# Fitting a nanobody to the β-strands of a DUF2218 protein

Exposed β-strands pose an awkward chemical problem. This site, on a bacterial DUF2218 domain-containing protein, mixes a few valines with a histidine, an arginine and several acidic side chains. Water already suits most of these groups, so a binder has to cover the greasy patches while replacing the hydrogen bonds it takes away.

The target sequence: MPTSTAAVATDRGGRYIKQLCSHFSKKAESVYDESSGHTVFEFGEARMTATDTELRLEVSAADEPLLGRVEYVVADHLERFAARDGLTVEWRRDT

The starting nanobody: QVQLQESGGGLVQPGGSLRLSCAASGTSSSFGLAGWYRQAPGKERELVASITLGGSTLYAESVEGRFTISRDNVKNTLYLQMNSLKPEDTAMYYCRDARDGSWGQGTQVTVSS

The predicted pose of the binder on its target:
Amino acid sequence: MPTSTAAVATDRGGRYIKQLCSHFSKKAESVYDESSGHTVFEFGEARMTATDTELRLEVSAADEPLLGRVEYVVADHLERFAARDGLTVEWRRDT
Amino acid sequence: QVQLQESGGGLVQPGGSLRLSCAASGTSSSFGLAGWYRQAPGKERELVASITLGGSTLYAESVEGRFTISRDNVKNTLYLQMNSLKPEDTAMYYCRDARDGSWGQGTQVTVSS
């Protein structure tokens, strides 16, 4: 199953997990707490974990086009929520 | 709607193992995205592990490598195998189905010598 990961330097990862999962739960199954989140879309899924210095994102989907869709949805929303911090998400795909 | 019943908790020594079970029943008996949570005295409830219908998992860093979440879709049961237990794992453990948001009554795990 195609998978992509990103590590985003931030001390606000838990805040962003709550924002992402709360937003996504409107149309997707989602579980989260202060430092972890797991969201399941029809087209793929996202797993999120936070430490004091880093937000780790792992996304996966059935094929590469759908993986690109999950990457876009997650990164787009995170970058909008984190506009004050100027965060960008750089994905690394597993082969 | 979904009724969740946890079991399998108990008192164990450090380094011991327990297997928790969560049975789902009601009008929507199959788990969707499911998880185990725990709450220690004086702390907020935290996610321990989650699992999708297809078997993808997420673990809290504090339990990774020691705990394993699994599911049996025929029996509509969620499991948490807990190995190498530590006093810090002492908590009330709850299961949850993300579709319904319901909580069970919990099962107590106590790790003490």

Numbering runs sequentially along each chain, without an antibody scheme. Every structure and outcome here is a computed prediction, plausible but untested by experiment.

The nanobody meets the strands with its three binding loops, CDR1, CDR2 and CDR3, and with part of its framework. Each candidate is made from, and compared with, the best design so far, called the working design. Mutations are always in the binder.

## 1. Ser50 to Asn, Ser56 to Trp, Arg99 to Phe

Q: Were the binder to carry these three mutations, how would it fare against the working design?

A: Likely far worse. In the working design, CDR2's Ser50 and Ser56 hydrogen-bond to target His38 and Glu45 respectively, while CDR3's Arg99 rests against target Glu29. The candidate cannot be placed reliably on the target. Larger side chains may disrupt the serines' bonds, but no single mutation can be blamed.

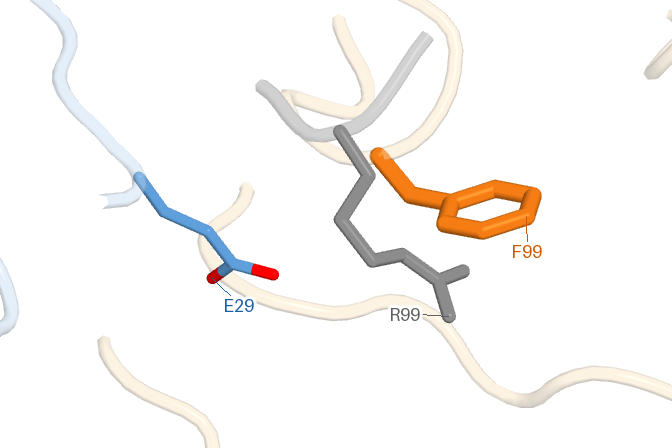
Arg99 to Phe near target Glu29, overlaid on the earlier pose, with the old side chain gray, the new one orange and the target blue. Here and below, any dashes link polar atoms that lie close in one sampled model; the description keeps to bonds found in a majority of the models.

## 2. Thr52 to Lys, Ser56 to Asn, Leu58 to Tyr

Q: Do these CDR2 mutations affect binding?

A: They seem to: predicted binding weakens sharply. Binder Thr52 and Leu58 originally lie against target His38, with Leu58 also reaching target Gly37 and Arg47. No dependable arrangement emerges afterward. Crowding around the histidine is one possible cause, and disturbing the bond from binder Ser56 to target Glu45 is another.

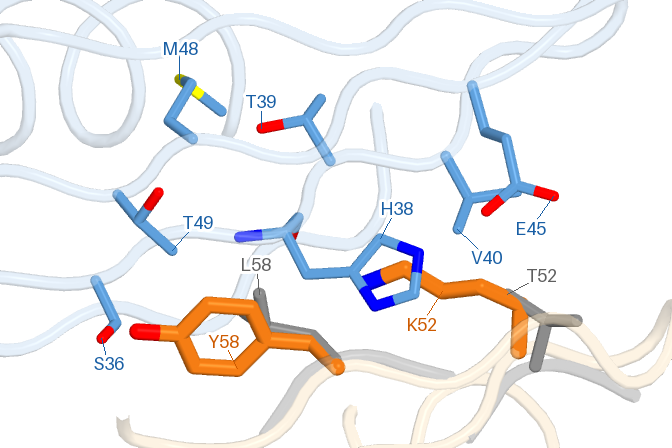
Thr52 to Lys and Leu58 to Tyr on the earlier pose, with target residues including His38 and Glu45.

## 3. Thr52 to Lys, Ser56 to Thr, Ala98 to Tyr

Q: Is this candidate predicted to be a stronger or weaker binder than the working design?

A: Much weaker, by prediction. It alters the contacts with target His38 and Glu45 again, and adds a large ring where CDR3's Ala98 only grazes target Glu29, Ser30 and Val31. Its position on the target is uncertain, leaving the cause unresolved.

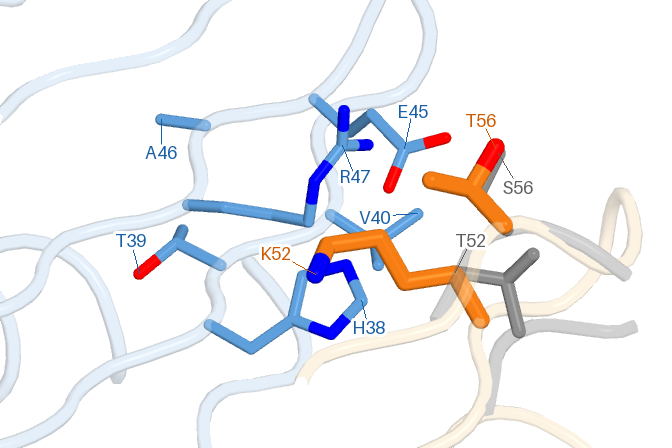
Thr52 to Lys and Ser56 to Thr on the earlier pose, near target His38, Val40, Glu45 and Arg47.

## 4. Leu33 to Asn

Q: Is the Leu33 to Asn candidate worse at binding the target than the working design?

A: Yes, it is predicted to be far worse. CDR1's Leu33 nestles among target Glu29, Ser30, Val31, His38 and Val40, and its backbone hydrogen-bonds to that glutamate. With asparagine, no convincing complex forms. The side chains are similar in size, which suggests that leucine's greasy character is what suits the valines.

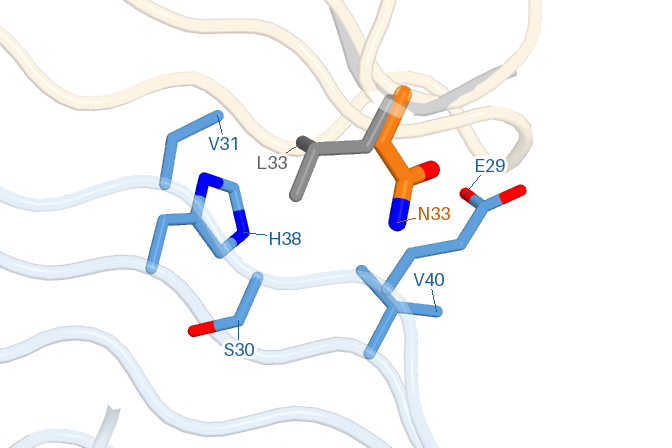
Leu33 to Asn on the earlier pose, among target Glu29, Ser30, Val31, His38 and Val40.

## 5. Ser50 to Tyr, Ser56 to Arg, Ala98 to Phe

Q: Do these mutations improve recognition of the target?

A: No, modelled recognition worsens greatly. Arginine might seem a natural partner for target Glu45, but it arrives alongside two bulky rings, and the binder finds no clear placement. The small serines that bond to target His38 and Glu45 may occupy spaces too tight for these replacements.

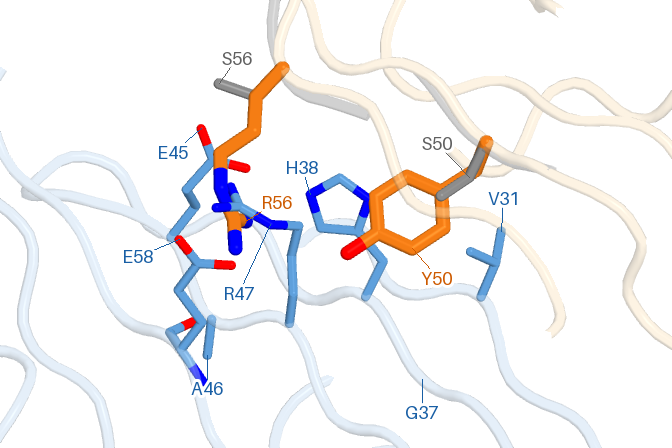
Ser56 to Arg and Ser50 to Tyr on the earlier pose, with target residues including Val31, His38 and Glu45.

## 6. Thr52 to Ile

Q: After Thr52 to Ile, does the binder attach better than before?

A: No, it is expected to attach less well. Threonine sits against target His38, whereas the isoleucine version has no trustworthy bound structure. Isoleucine keeps the branching but drops the hydroxyl and adds bulk, so this spot may prefer something small and polar.

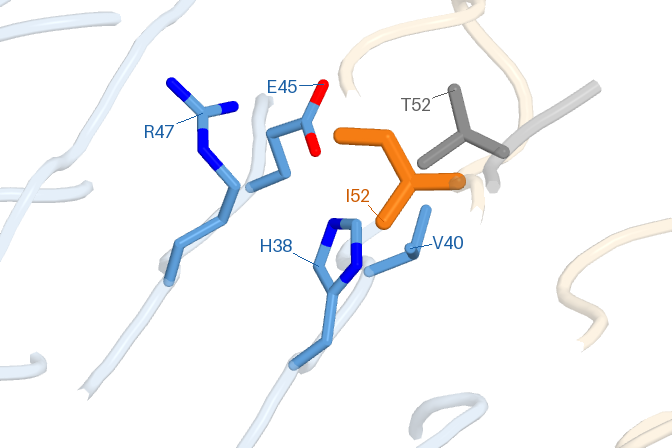
Thr52 to Ile on the earlier pose, near target His38, Val40, Glu45 and Arg47.

## 7. Leu33 to Trp, Thr57 to Tyr, Arg96 to Leu

Q: How would a binder carrying these mutations compare with the working design?

A: Likely far worse. Binder Thr57 bonds to target Arg47 through its backbone, and binder Arg96 only brushes target Ser30 and Val31. That makes tryptophan in the closely surrounded Leu33 position a reasonable suspect, although this triple change yields no reliable complex to confirm it.

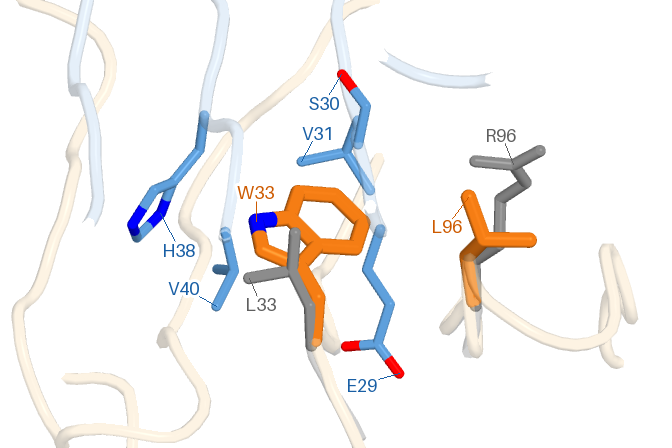
Leu33 to Trp and Arg96 to Leu on the earlier pose, beside target Glu29, Ser30, Val31, His38 and Val40.

## 8. Thr52 to Gln, Thr57 to Tyr, Ala98 to His

Q: Does this combination change how well the binder holds the target?

A: It seems to: computed binding falls steeply. All three side chains grow, at positions next to target His38, Arg47 and Glu29 respectively. Their new contacts cannot be assigned with confidence, but the added bulk may keep the surfaces apart.

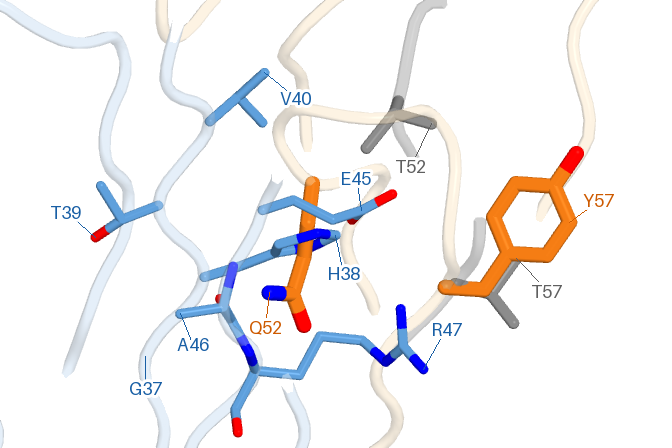
Thr52 to Gln and Thr57 to Tyr on the earlier pose, with target residues including His38, Glu45 and Arg47.

## 9. Arg99 to Lys

Q: Is the Arg99 to Lys candidate a stronger or weaker binder in the prediction?

A: Neither, it is predicted to be about on par. Lysine keeps the positive charge, but the binder sits differently, and arginine's contact with target Glu29 has no lasting replacement. That contact may be dispensable, though the changed pose clouds the comparison. Arg99 stays.

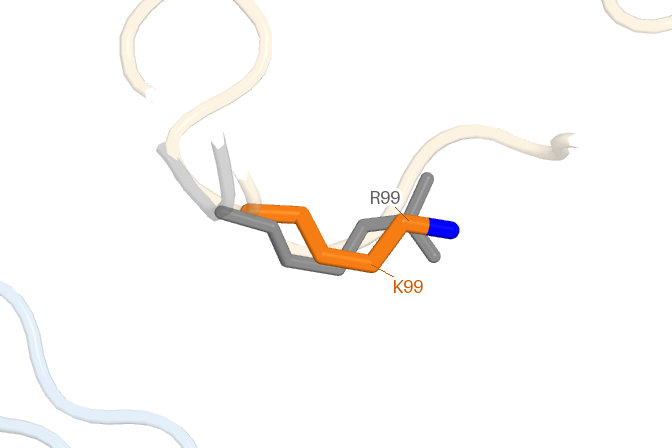
Arg99 to Lys, with the old binder overlaid on the new pose.

## 10. Ser50 to Leu

Q: Does Ser50 to Leu make a worse binder than the working design?

A: Yes, a far worse one in the model. Leucine cannot reproduce serine's hydrogen bond to target His38, and the candidate has no well-defined placement. Either the lost hydroxyl or the extra volume could be responsible. The starting nanobody remains the working design.

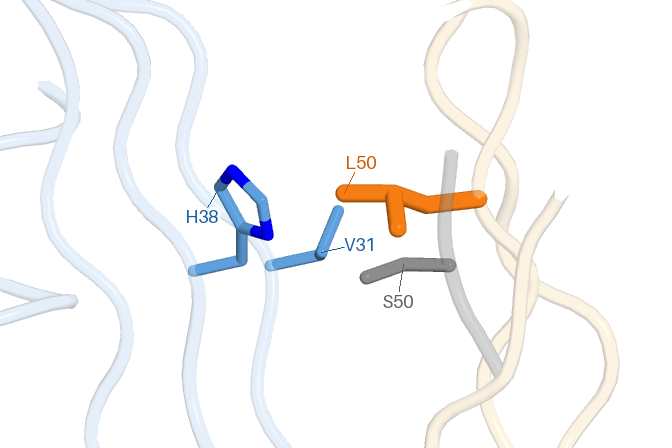
Ser50 to Leu beside target Val31 and His38.

## 11. Gly32 to Ser

Q: Does Gly32 to Ser confer improved recognition of the target?

A: Yes, predicted recognition improves greatly. This CDR1 glycine hardly reaches target Glu29, while serine hydrogen-bonds to it. Elsewhere, framework Tyr37 gains a hydrogen bond to the backbone of target Tyr32, framework Leu47 settles against that same target residue, and binder Ser50 presses against target His38. The new bond may help seat the whole surface. Ser32 joins the working design.

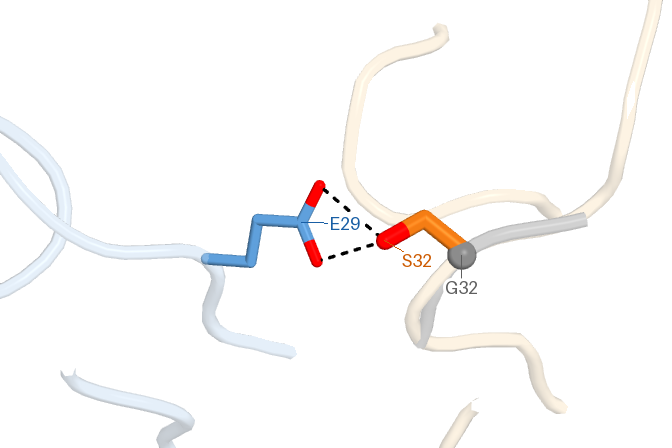
Gly32 to Ser beside target Glu29.

## 12. Leu58 to Phe

Q: With Leu58 to Phe, does the binder attach better?

A: No, it is predicted to attach much less well. Phenylalanine keeps leucine's contacts with target His38 and Arg47 and adds target Ser36. However, binder Ser50 and Thr52 lose their packing against target His38, as does binder Leu47 against target Tyr32. The ring appears to gain its contact at its neighbours' expense.

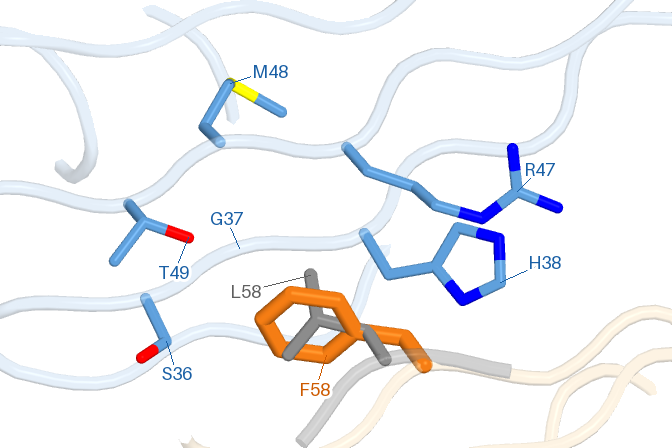
Leu58 to Phe, with target residues including Ser36, His38 and Arg47.

## 13. Ala98 to Gly

Q: Were the binder to carry Ala98 to Gly, how would it fare?

A: Likely far worse. In the working design, Ala98 now leans on target Glu29. With glycine the binder adopts another pose, in which this residue's backbone bonds to target Arg56. Removing the methyl group may cost packing and loosen CDR3.

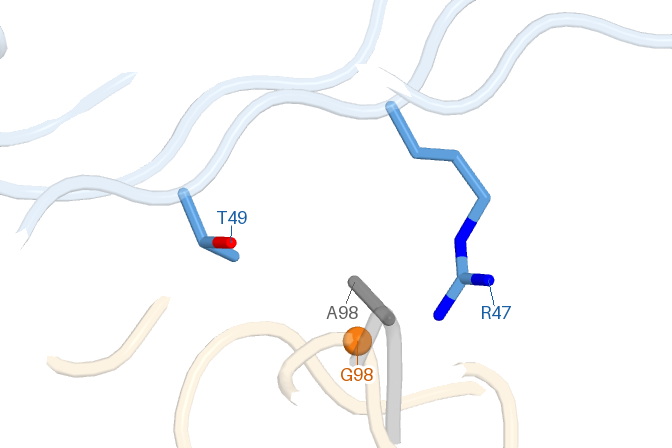
Ala98 to Gly near target Arg47 and Thr49, with the old binder overlaid on the new pose.

## 14. Leu53 to Arg

Q: Does Leu53 to Arg affect binding?

A: It seems to: predicted binding improves. Neither side chain at this CDR2 position touches the target consistently, so direct contacts do not explain the gain. Longer-range attraction to the acidic site is one possibility. Arg53 is carried forward.

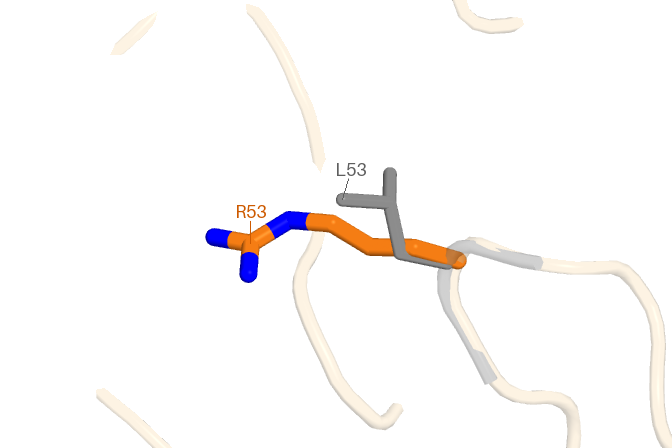
Leu53 to Arg, with no target residue close enough to draw.

## 15. Ser32 to Gly, Asp100 to Thr, Gly101 to Lys

Q: Is this candidate expected to bind more strongly or more weakly than the working design?

A: More strongly, the model suggests. Returning to Gly32 gives up the hydrogen bond to target Glu29, but binder Arg53 now forms a salt bridge with that glutamate. Binder Tyr37 gains packing against target Val31, while binder Leu47 loses contact with target Ser36.

In CDR3, position 100 has no steady partner before or after, and Lys101 only skims target Ser25. Removing an acid and adding a base may suit the acidic surface, though the individual effects cannot be separated. All three mutations are kept.

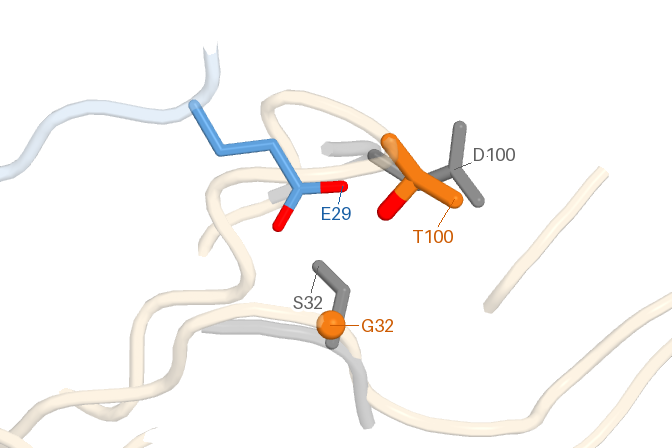
Ser32 to Gly and Asp100 to Thr, shown with target Glu29.

## 16. Ser50 to Thr, Arg53 to Lys, Ser56 to Tyr

Q: Is this candidate worse at binding than the working design?

A: Yes, it is computed to be far worse. Thr50 preserves the hydrogen bond and packing with target His38, but the binder shifts position. Lys53 makes backbone hydrogen bonds to target Asp33 and Ser36 in place of the salt bridge to target Glu29. Tyr56 lies against target Val31 and Asp33, giving up serine's bond to target Glu45. Losing those glutamate partners plausibly contributes, and the mutations are dropped.

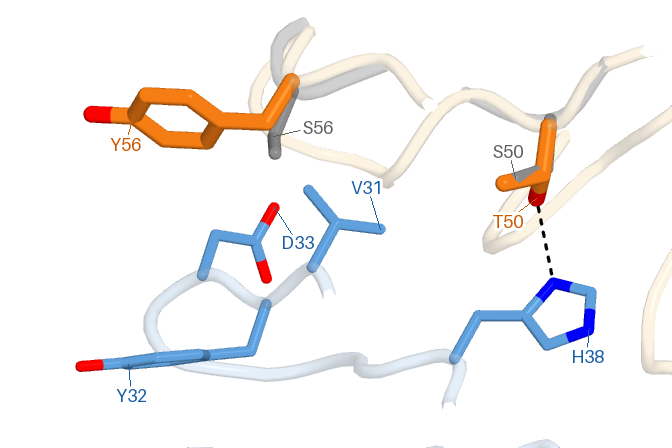
Ser56 to Tyr and Ser50 to Thr near target Val31, Tyr32, Asp33 and His38, with the old binder overlaid on the new pose.

## What this target wants

The best design overall is candidate 15, predicted to bind far better than the start, with a confidently modelled interface. Its net mutations are Leu53 to Arg, Asp100 to Thr and Gly101 to Lys.

Its sequence: QVQLQESGGGLVQPGGSLRLSCAASGTSSSFGLAGWYRQAPGKERELVASITRGGSTLYAESVEGRFTISRDNVKNTLYLQMNSLKPEDTAMYYCRDARTKSWGQGTQVTVSS

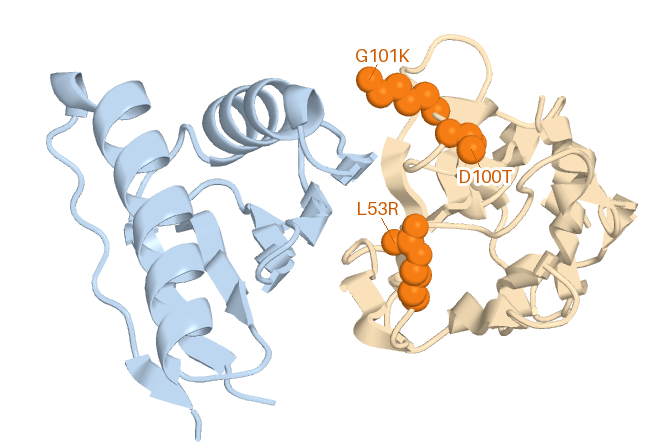
The final complex, with the target pale blue, the binder pale orange and side chains that differ from the start as orange spheres.

The predictions favor a close fit around target Val31, His38 and Val40. On the binder, that means medium-sized hydrophobic leucines at 33 and 58, with small hydroxyl-bearing residues at 50 and 52. Binder Ser56 and the Thr57 backbone add hydrogen bonds to target Glu45 and Arg47, while framework Tyr37 and Leu47 hold the target stretch from Val31 to Asp33.

They also favor a polar partner for target Glu29, supplied by binder Ser32 or, in the final design, Arg53, with binder Ala98 packed alongside. Added positive charge at the rim accompanies the later gains.

The changes to avoid, by these predictions, are asparagine at binder position 33, glycine at 98, and bulkier hydrophobic side chains at 50, 52 or 58. Replacing Ser56 also looks risky, although it is only ever changed alongside other residues. The modelled site rewards keeping the compact centre intact and tuning hydrogen bonds and charge around its edge.